Client: What is the target, and where is the site?

Consultant: It is the transcriptional regulator SlyA from Methanobrevibacter woesei, possibly just one domain of it. The site is mainly a helical face with many charged side chains and a few nonpolar ones. Every structure and binding outcome here is a prediction from modeled complexes, not a measurement.

Client: The binder is an antibody Fv, numbered sequentially along each chain.

Target sequence: MDNFDEKPFGALLAALKKNQHKFLNDRLKKDDLTTMQAVFLIKIHVQDCCSQKDLADYFYVNKGTVAKYLRDLEDKGFVTRERIPENRRQYKLKCTEKAIDIMATFKEINEEWEQKVGLNELGHDFVEKFRKLTVNSVKLNEEEL

Starting design: VH: EVQLQQSGAELVRPGALVKLSCKASGFNIRYAPIHWVKQRPEQGLELIGWILLVFDEIIYDPKFQDKASITADTSSNTAYLQLSSLTSEDTAVYYCARRIRASPAYWGQGTTLTVSS VL: DIKMTQSPSSMSASLGESVTITCKASRDISNMLSWYQQKPWKSPKTLIYYASKLADGVPSRFSGSGSGQDYSLTISSLESDDTATYYCLQGYDSQWTFGSGTKLELK

Predicted structure:
Amino acid sequence: MDNFDEKPFGALLAALKKNQHKFLNDRLKKDDLTTMQAVFLIKIHVQDCCSQKDLADYFYVNKGTVAKYLRDLEDKGFVTRERIPENRRQYKLKCTEKAIDIMATFKEINEEWEQKVGLNELGHDFVEKFRKLTVNSVKLNEEEL
Amino acid sequence: EVQLQQSGAELVRPGALVKLSCKASGFNIRYAPIHWVKQRPEQGLELIGWILLVFDEIIYDPKFQDKASITADTSSNTAYLQLSSLTSEDTAVYYCARRIRASPAYWGQGTTLTVSS
Amino acid sequence: DIKMTQSPSSMSASLGESVTITCKASRDISNMLSWYQQKPWKSPKTLIYYASKLADGVPSRFSGSGSGQDYSLTISSLESDDTATYYCLQGYDSQWTFGSGTKLELK
Repeated sequence: MDNFDEKPFGALLAALKKNQHKFLNDRLKKDDLTTMQAVFLIKIHVQDCCSQKDLADYFYVNKGTVAKYLRDLEDKGFVTRERIPENRRQYKLKCTEKAIDIMATFKEINEEWEQKVGLNELGHDFVEKFRKLTVNSVKLNEEEL
Repeated sequence: EVQLQQSGAELVRPGALVKLSCKASGFNIRYAPIHWVKQRPEQGLELIGWILLVFDEIIYDPKFQDKASITADTSSNTAYLQLSSLTSEDTAVYYCARRIRASPAYWGQGTTLTVSS
Repeated sequence: DIKMTQSPSSMSASLGESVTITCKASRDISNMLSWYQQKPWKSPKTLIYYASKLADGVPSRFSGSGSGQDYSLTISSLESDDTATYYCLQGYDSQWTFGSGTKLELK
């Protein structure tokens, strides 16, 4: 068992994410979905007119990898392509109602995880500091483009 | 046990406003879509709309866009349907339903609304 | 939006017979179709989801089939308790669409 008392912040962050994903993946297995696939679906659902390029840019992965993931999600009935009303030559990605229902379940499982690890006991101030670090990290990567 | 308990029958005058309730038990309405469905006497089922709180989404059928207002309150685990500018066309039974697997799986008992002058 | 054409609108059948009710969607709905039974003065009851999956507590004499745009509900070995109106519903997009209903009466 690892000793976490002396690990730097980056190592703690990686360990936290790894253990969170294990908890979530174990509970999504029956729905034929991984945590990464659920995160992809959520991005598609919440972003208006989400494209393959938007997914590649957001997740820092190449378009070929995105295309492979989307093909699998389409085959499972989670994602479709819809024509954009103003420009019928273009398509946007859209989650099916099947995917929306599973994404709602995923968010419930994640809330259970947050409760069980004691996130609620740490309070709003902890989350705000974490949000500030997240925003700064995103801005740093955008400035280097 | 999953249950949806709807408010009691309403008798109202034309032009009035009514707010119907649907109290859920056995699940958290934040994470399940709740649908409202209208059925006029001896007629079929019509979607009014649905709400999914976890994504802050409310969807209305275009026919009801200016008629209905759907809300929900997680603290009371209750969904609401408000109907405005009531006419005789609004006389119907109104159902709430919890969606699972892209289909309504659990239905409330229905609320009868009568609009009479 | 997606149009659902349900047929027939009504039918009569005898105890022990089998009947089939159909729904046609205006586009491919990828098996996102459900079937409901509604008895007079009662709320609808779910029979079938995902085109062919039987809901909990529903007798196996109810079965669903189909794919793409064309779907069917079959009720085998009809019982008197099966007198009801049956509806299909597409759950493919956010704008649900019900079929118009099929009223089944026992002779």

How do they meet?

Consultant: Heavy-chain Tyr31 lies against target Lys107, Glu108 and Glu111. Heavy-chain Leu52, Val54 and Phe55 cover the area around target Met103 and Ala104, while heavy-chain Arg99 forms salt bridges with target Glu97 and Asp101. Light-chain Met32 and Tyr50 touch target Lys98.

Client: The first step combines heavy-chain Y31F, R101N and A102L with light-chain M32E. What happens?

Consultant: It ranks far worse, with no reliable binding geometry predicted. Heavy-chain Tyr31 loses the hydroxyl that can hydrogen-bond to target Glu111, and light-chain Met32 becomes an acid near target Lys98, in an otherwise acidic neighborhood. No single substitution can be blamed, and the starting design stays.

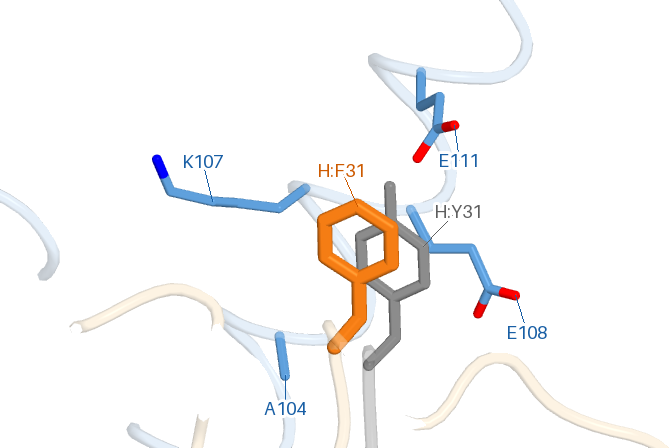
Heavy-chain Y31F is overlaid on the earlier pose near target Lys107, Glu108 and Glu111, with the old side chain gray, the new orange and target residues blue. The close-ups each come from a single predicted structure, whose polar contacts are dashed; the discussion ignores those that don't recur across predictions.

Client: What about heavy-chain Y31R and L52I?

Consultant: Predicted affinity decreases sharply, and the placement becomes uncertain. Arginine might seem suited to target Glu108 and Glu111, but it removes a ring and brings positive charge near Lys107. Isoleucine moves the branch point of the side chain touching target Ala104. Either could be responsible.

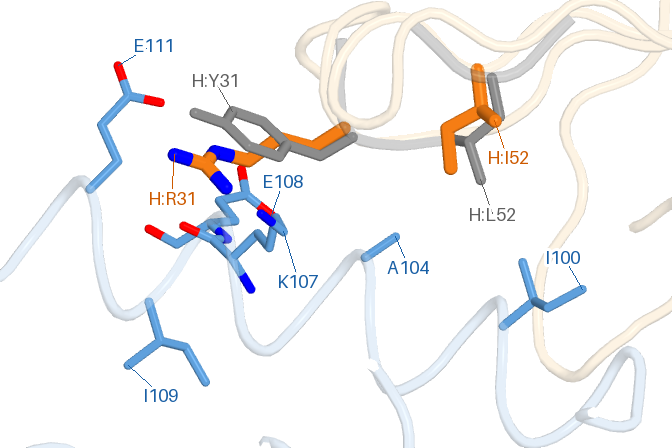
Heavy-chain Y31R and L52I are overlaid on the earlier pose near target Ala104, Lys107 and Glu111.

Client: And heavy-chain N28Y, L52P and F55P, with light-chain S94K?

Consultant: This is predicted to be very harmful, leaving no dependable complex. Heavy-chain Leu52 and Phe55 supply nonpolar contact, the latter with target His45, Val46, Met103 and Lys107. Prolines would shrink that surface and constrain the loop, a plausible cause. The other replaced residues only graze the target.

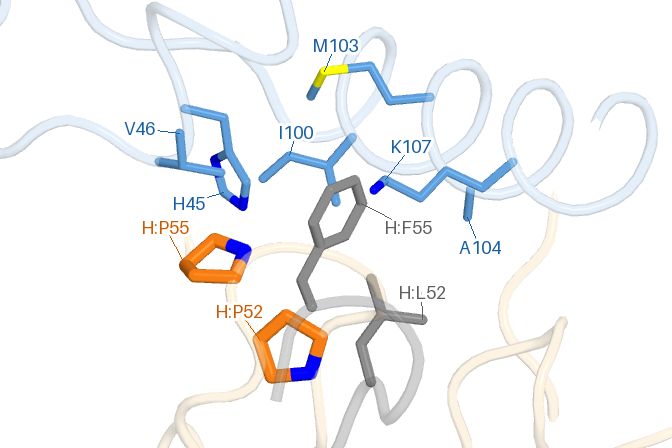
Heavy-chain F55P and L52P are overlaid on the earlier pose near target His45, Met103 and Ala104.

Client: How does light-chain Y92I fare?

Consultant: It ranks better and becomes the running best. The tyrosine brushes target Thr80 and Glu97, the isoleucine only Glu97, and light-chain Met32 gains contact with target Gly77. A smaller side chain may let the light chain settle closer, though these modest changes hardly explain the gain.

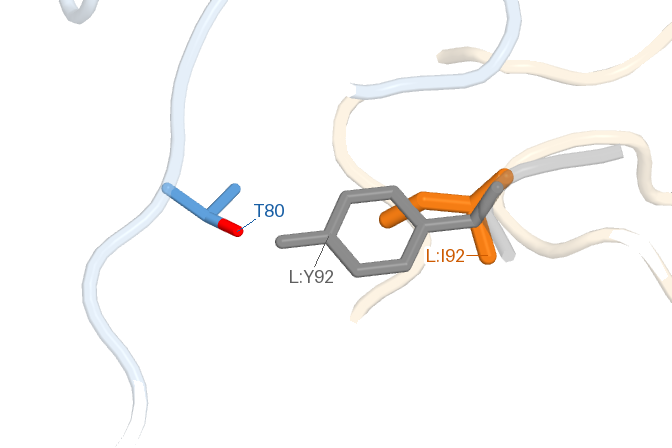
Light-chain Y92I is shown with target Thr80.

Client: What does heavy-chain Y31E do to that design?

Consultant: Predicted affinity decreases steeply, with no trustworthy arrangement left. The broad ring against target Lys107, Glu108 and Glu111 gives way to a carboxylate. Lost surface and repulsion from those glutamates probably outweigh any attraction to the lysine.

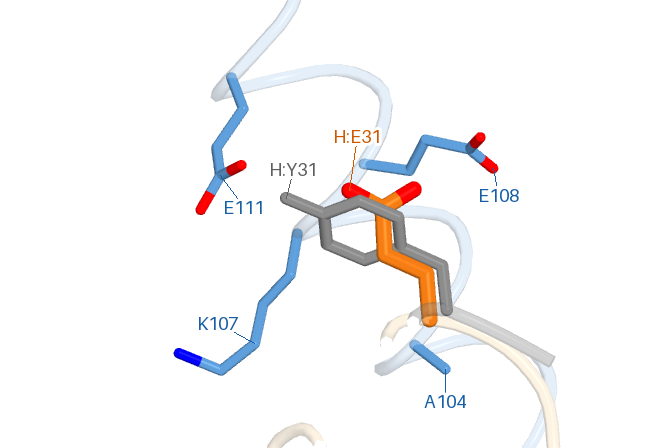
Heavy-chain Y31E is overlaid on the earlier pose beside target Lys107, Glu108 and Glu111.

Client: Suppose we take heavy-chain R101N with light-chain I92Y, D93N and Q95L?

Consultant: That ranks much worse, and its placement is unresolved. It undoes the favorable light-chain isoleucine, but the starting design holds its position with tyrosine there. The replaced residues at most skim target Glu97 or Asp101, so contacts do not explain a drop this large.

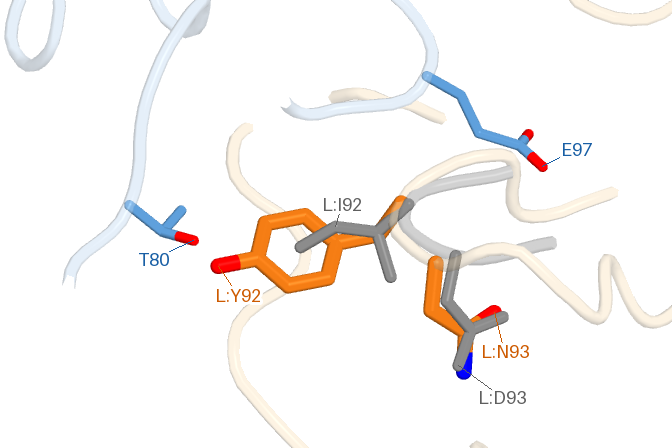
Light-chain I92Y and D93N are overlaid on the earlier pose near target Thr80 and Glu97.

Client: How about heavy-chain N28D, Y31F, L52F and V54L?

Consultant: The set is predicted to be strongly harmful and yields no credible complex. Heavy-chain Leu52 and Val54 both touch target Ala104, and enlarging them together may crowd the helix. The new aspartate near target Glu108 and the missing tyrosine hydroxyl are also possible causes.

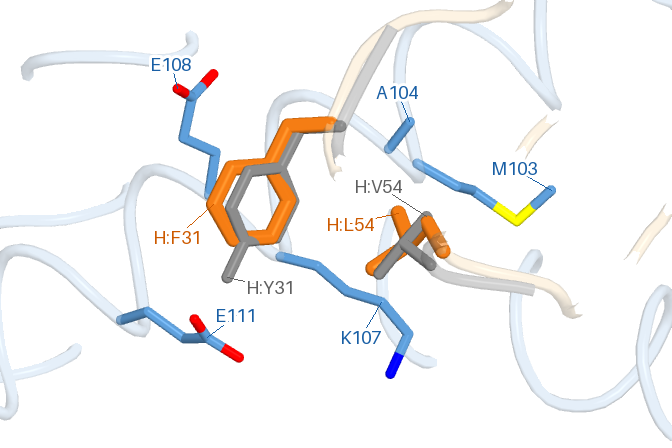
Heavy-chain Y31F and V54L are overlaid on the earlier pose near target Ala104, Lys107 and Glu111.

Client: What comes of heavy-chain E57R and A102L?

Consultant: Predicted affinity increases, and both join light-chain Ile92 in the running best. Heavy-chain Glu57 hydrogen-bonds to target His45; the arginine instead forms a salt bridge with Glu97 and rests against Ile100. Heavy-chain Leu102 keeps the alanine's backbone hydrogen bond to target Asp101 and its contact with Lys98, while trading side-chain contact with Glu97 for Asp101.

Heavy-chain Arg99 gives up its bridge to Glu97, and light-chain Met32 leaves Gly77. Positive charge and added nonpolar surface both plausibly suit this patch, but their shares cannot be separated.

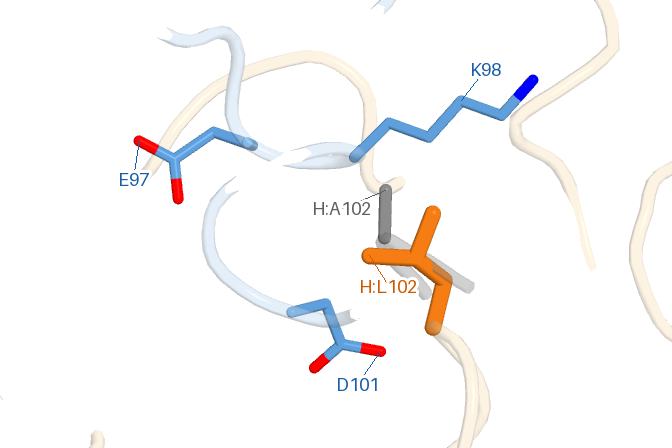
Heavy-chain A102L is shown among target Glu97, Lys98 and Asp101.

Client: Then heavy-chain Y31S and L102D?

Consultant: The pair ranks far worse, without a reliable fit. Serine keeps a hydroxyl but is too short to replace the ring's surface against target Lys107, Glu108 and Glu111. Aspartate puts negative charge beside target Asp101, where leucine offers nonpolar contact. Both may cost something.

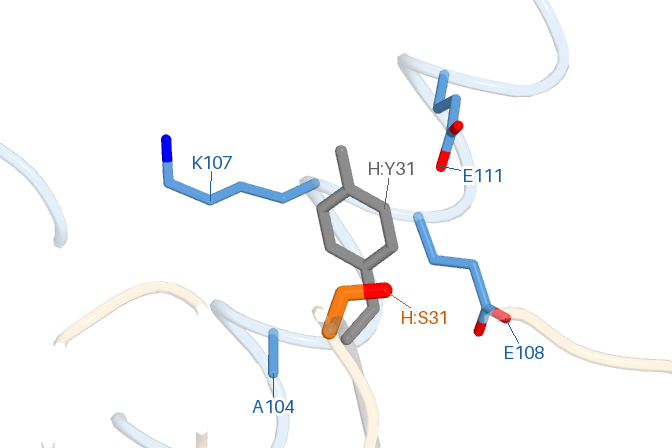
Heavy-chain Y31S is overlaid on the earlier pose near target Lys107, Glu108 and Glu111.

Client: Where do heavy-chain R57V and R101F lead?

Consultant: Predicted affinity decreases, and the binder shifts. In the running best, heavy-chain Arg57 and Arg101 form salt bridges with target Glu97 and Asp31, respectively. Both disappear: the valine touches target His45, and the phenylalanine lies against Lys98 and Asp101.

Heavy-chain Arg30 gains a bridge to target Glu111, and new nonpolar contacts reach Ile42 and Ile100. However, heavy-chain Leu52 and Phe55 leave target Ala104, and heavy-chain Tyr31 leaves Lys107. The gains apparently do not repay the losses.

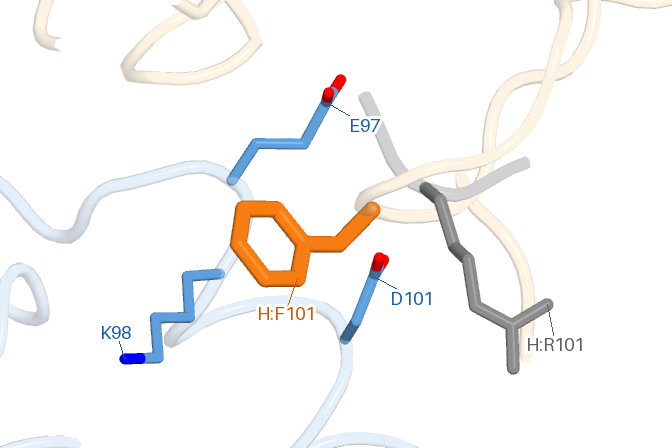
Heavy-chain R101F is shown near target Glu97, Lys98 and Asp101, with the old binder overlaid on the new pose.

Client: What of heavy-chain L52Y with light-chain D93Y?

Consultant: They are predicted to be very harmful, leaving the orientation in doubt. Light-chain Asp93 only grazes target Glu97, whereas heavy-chain Leu52 sits against Ala104. A bulky ring may not fit there, though this pairing cannot establish that.

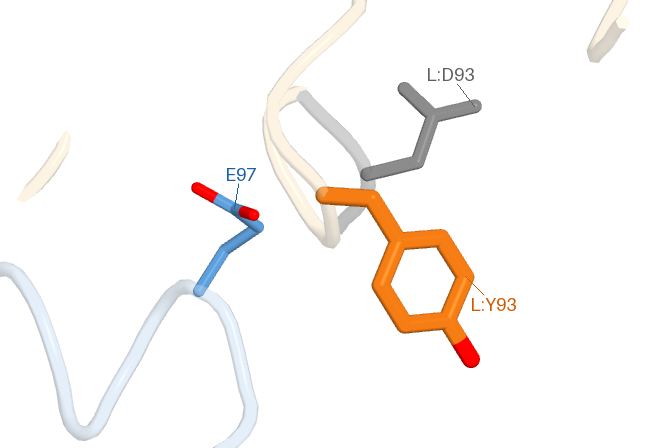
Light-chain D93Y is overlaid on the earlier pose near target Glu97.

Client: And heavy-chain Y31R alone?

Consultant: It ranks much worse, with no dependable placement. Since glutamate also fares badly alone, charge sign is not the whole story. I infer that the flat ring fits against the long side chains of target Lys107, Glu108 and Glu111 in a way flexible, charged residues cannot.

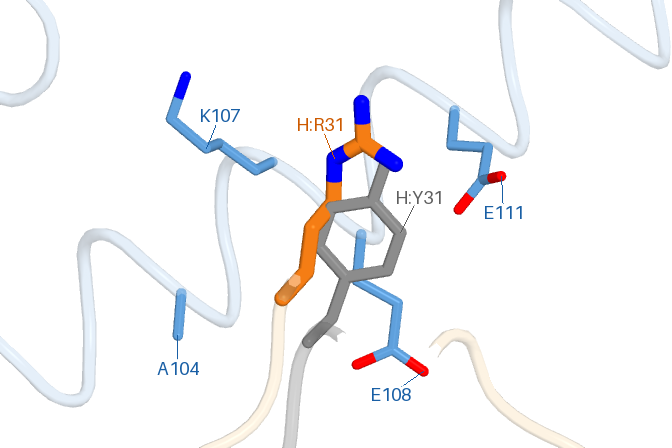
Heavy-chain Y31R is shown with target Ala104, Lys107, Glu108 and Glu111.

Client: How do heavy-chain Y31V and V54T compare?

Consultant: Predicted affinity decreases greatly, and the geometry is uncertain. Valine is nonpolar but lacks the ring's reach. Threonine resembles heavy-chain Val54 in shape, yet brings a hydroxyl to its contact with target Ala104 and Lys107. The result fits a need for the ring, although threonine may contribute.

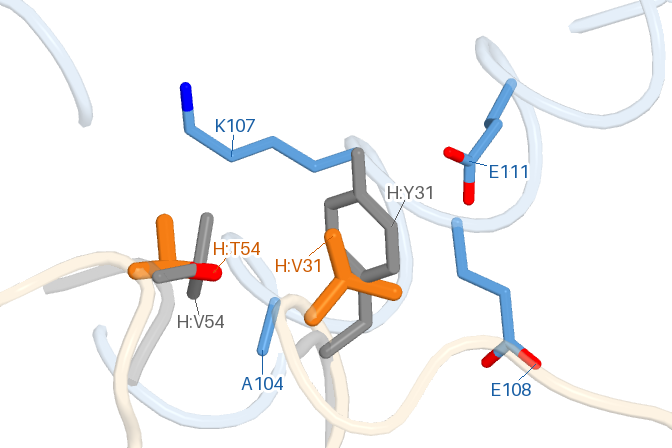
Heavy-chain Y31V and V54T are shown near target Ala104, Lys107 and Glu111.

Client: Take heavy-chain L52F, V54Y, R101F and L102I. What is the outcome?

Consultant: It ranks far worse and gives no convincing complex. Rings replace the smaller side chains over target Ala104, again suggesting crowding. The arginine that pairs with target Asp31 is also gone, and the side chain beside Lys98 changes shape, so the cause stays open.

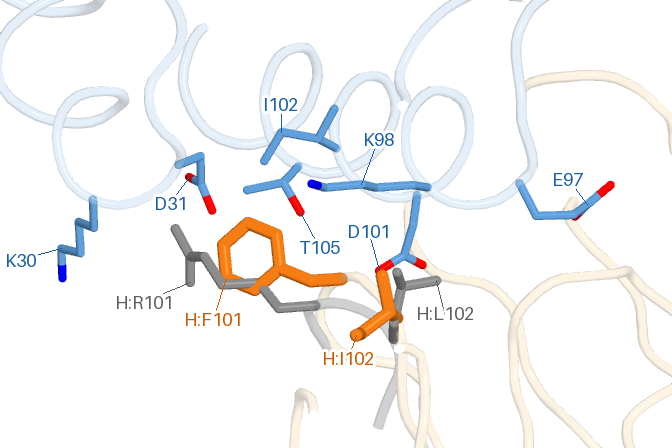
Heavy-chain R101F and L102I are overlaid on the earlier pose near target Asp31, Lys98 and Asp101.

Client: What about heavy-chain N28L, F55L, R98K and L102I?

Consultant: Together they are predicted to be harmless, ranking about level, so the running best stays. Heavy-chain Leu55 keeps target Met103 and Lys107 but loses His45 and Ala104. Heavy-chain Ile102 preserves the backbone hydrogen bond to target Asp101 and touches Glu97 and Lys98. Heavy-chain Leu28 and Lys98 make no lasting contact, so the arginine's salt bridge to target Glu108 is lost, and heavy-chain Tyr31 slips off Lys107.

New bridges from heavy-chain Arg30 to target Glu111 and heavy-chain Arg99 to Glu97 may compensate.

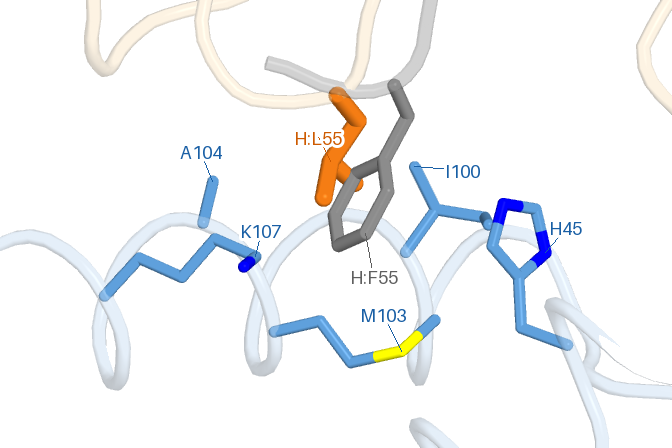
Heavy-chain F55L is shown near target His45, Met103, Ala104 and Lys107.

Client: And heavy-chain Y31F, R101N and P104L, with light-chain S94G?

Consultant: The combination is predicted to be helpful and becomes the running best. Heavy-chain Phe31 retains the contacts with target Lys107, Glu108 and Glu111 without the hydrogen bond, suggesting that the ring matters more than the hydroxyl. Heavy-chain Arg30 now bridges to Glu111. Light-chain Gly94 makes a backbone hydrogen bond to target Glu97, which the serine only brushes, perhaps because glycine allows a closer approach.

Heavy-chain Asn101 gives up the arginine's links to target Asp31 and Asp101, and neither proline nor leucine at heavy-chain position 104 makes steady contact. Heavy-chain Phe55 trades target His45 for Ile100, and heavy-chain Leu102 trades Asp101 for Glu97. No substitution earns the credit alone.

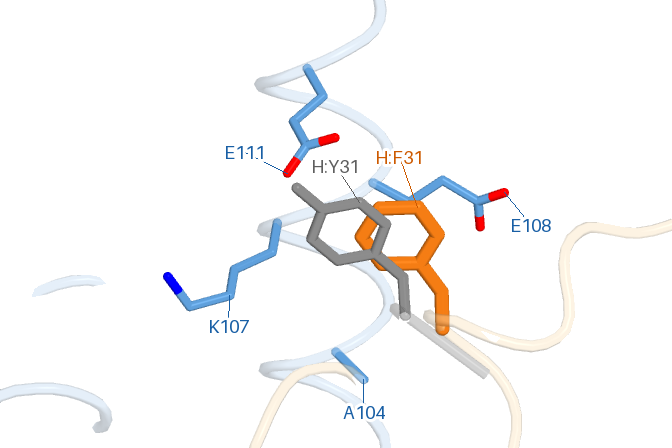
Heavy-chain Y31F is shown beside target Ala104, Lys107, Glu108 and Glu111.

Client: Which design is best overall?

Consultant: That one, which ranks far better than the start and has a confidently predicted interface. It carries heavy-chain Y31F, E57R, R101N, A102L and P104L, plus light-chain Y92I and S94G.

Final design: VH: EVQLQQSGAELVRPGALVKLSCKASGFNIRFAPIHWVKQRPEQGLELIGWILLVFDRIIYDPKFQDKASITADTSSNTAYLQLSSLTSEDTAVYYCARRINLSLAYWGQGTTLTVSS VL: DIKMTQSPSSMSASLGESVTITCKASRDISNMLSWYQQKPWKSPKTLIYYASKLADGVPSRFSGSGSGQDYSLTISSLESDDTATYYCLQGIDGQWTFGSGTKLELK

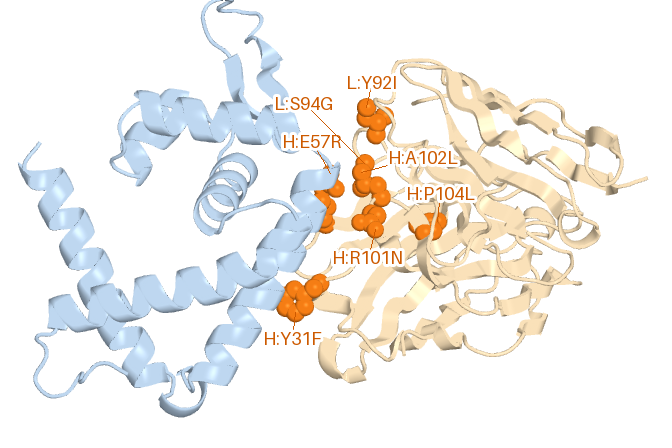
The whole final complex shows the target in pale blue, the binder in pale orange and side chains differing from the start as orange spheres.

Client: So what does this target want from a binder?

Consultant: The predictions favor an aromatic ring at heavy-chain position 31, against target Lys107, Glu108 and Glu111. They favor heavy-chain Leu52 and Val54 over Ala104, with nonpolar Phe55 along Ile100 and Met103. Around that core, heavy-chain Arg30, Arg57 and Arg99 answer target Glu111, Glu97 and Asp101, respectively. A branched nonpolar residue suits heavy-chain position 102 beside target Lys98, and the best design has light-chain Ile92 and Gly94 near Glu97.

The clearest thing to avoid is a charged residue at heavy-chain position 31. With less certainty, since these changes come only in combinations, the predictions also disfavor small residues there, rings or proline at heavy-chain position 52, and new acids at heavy-chain position 102 or light-chain position 32.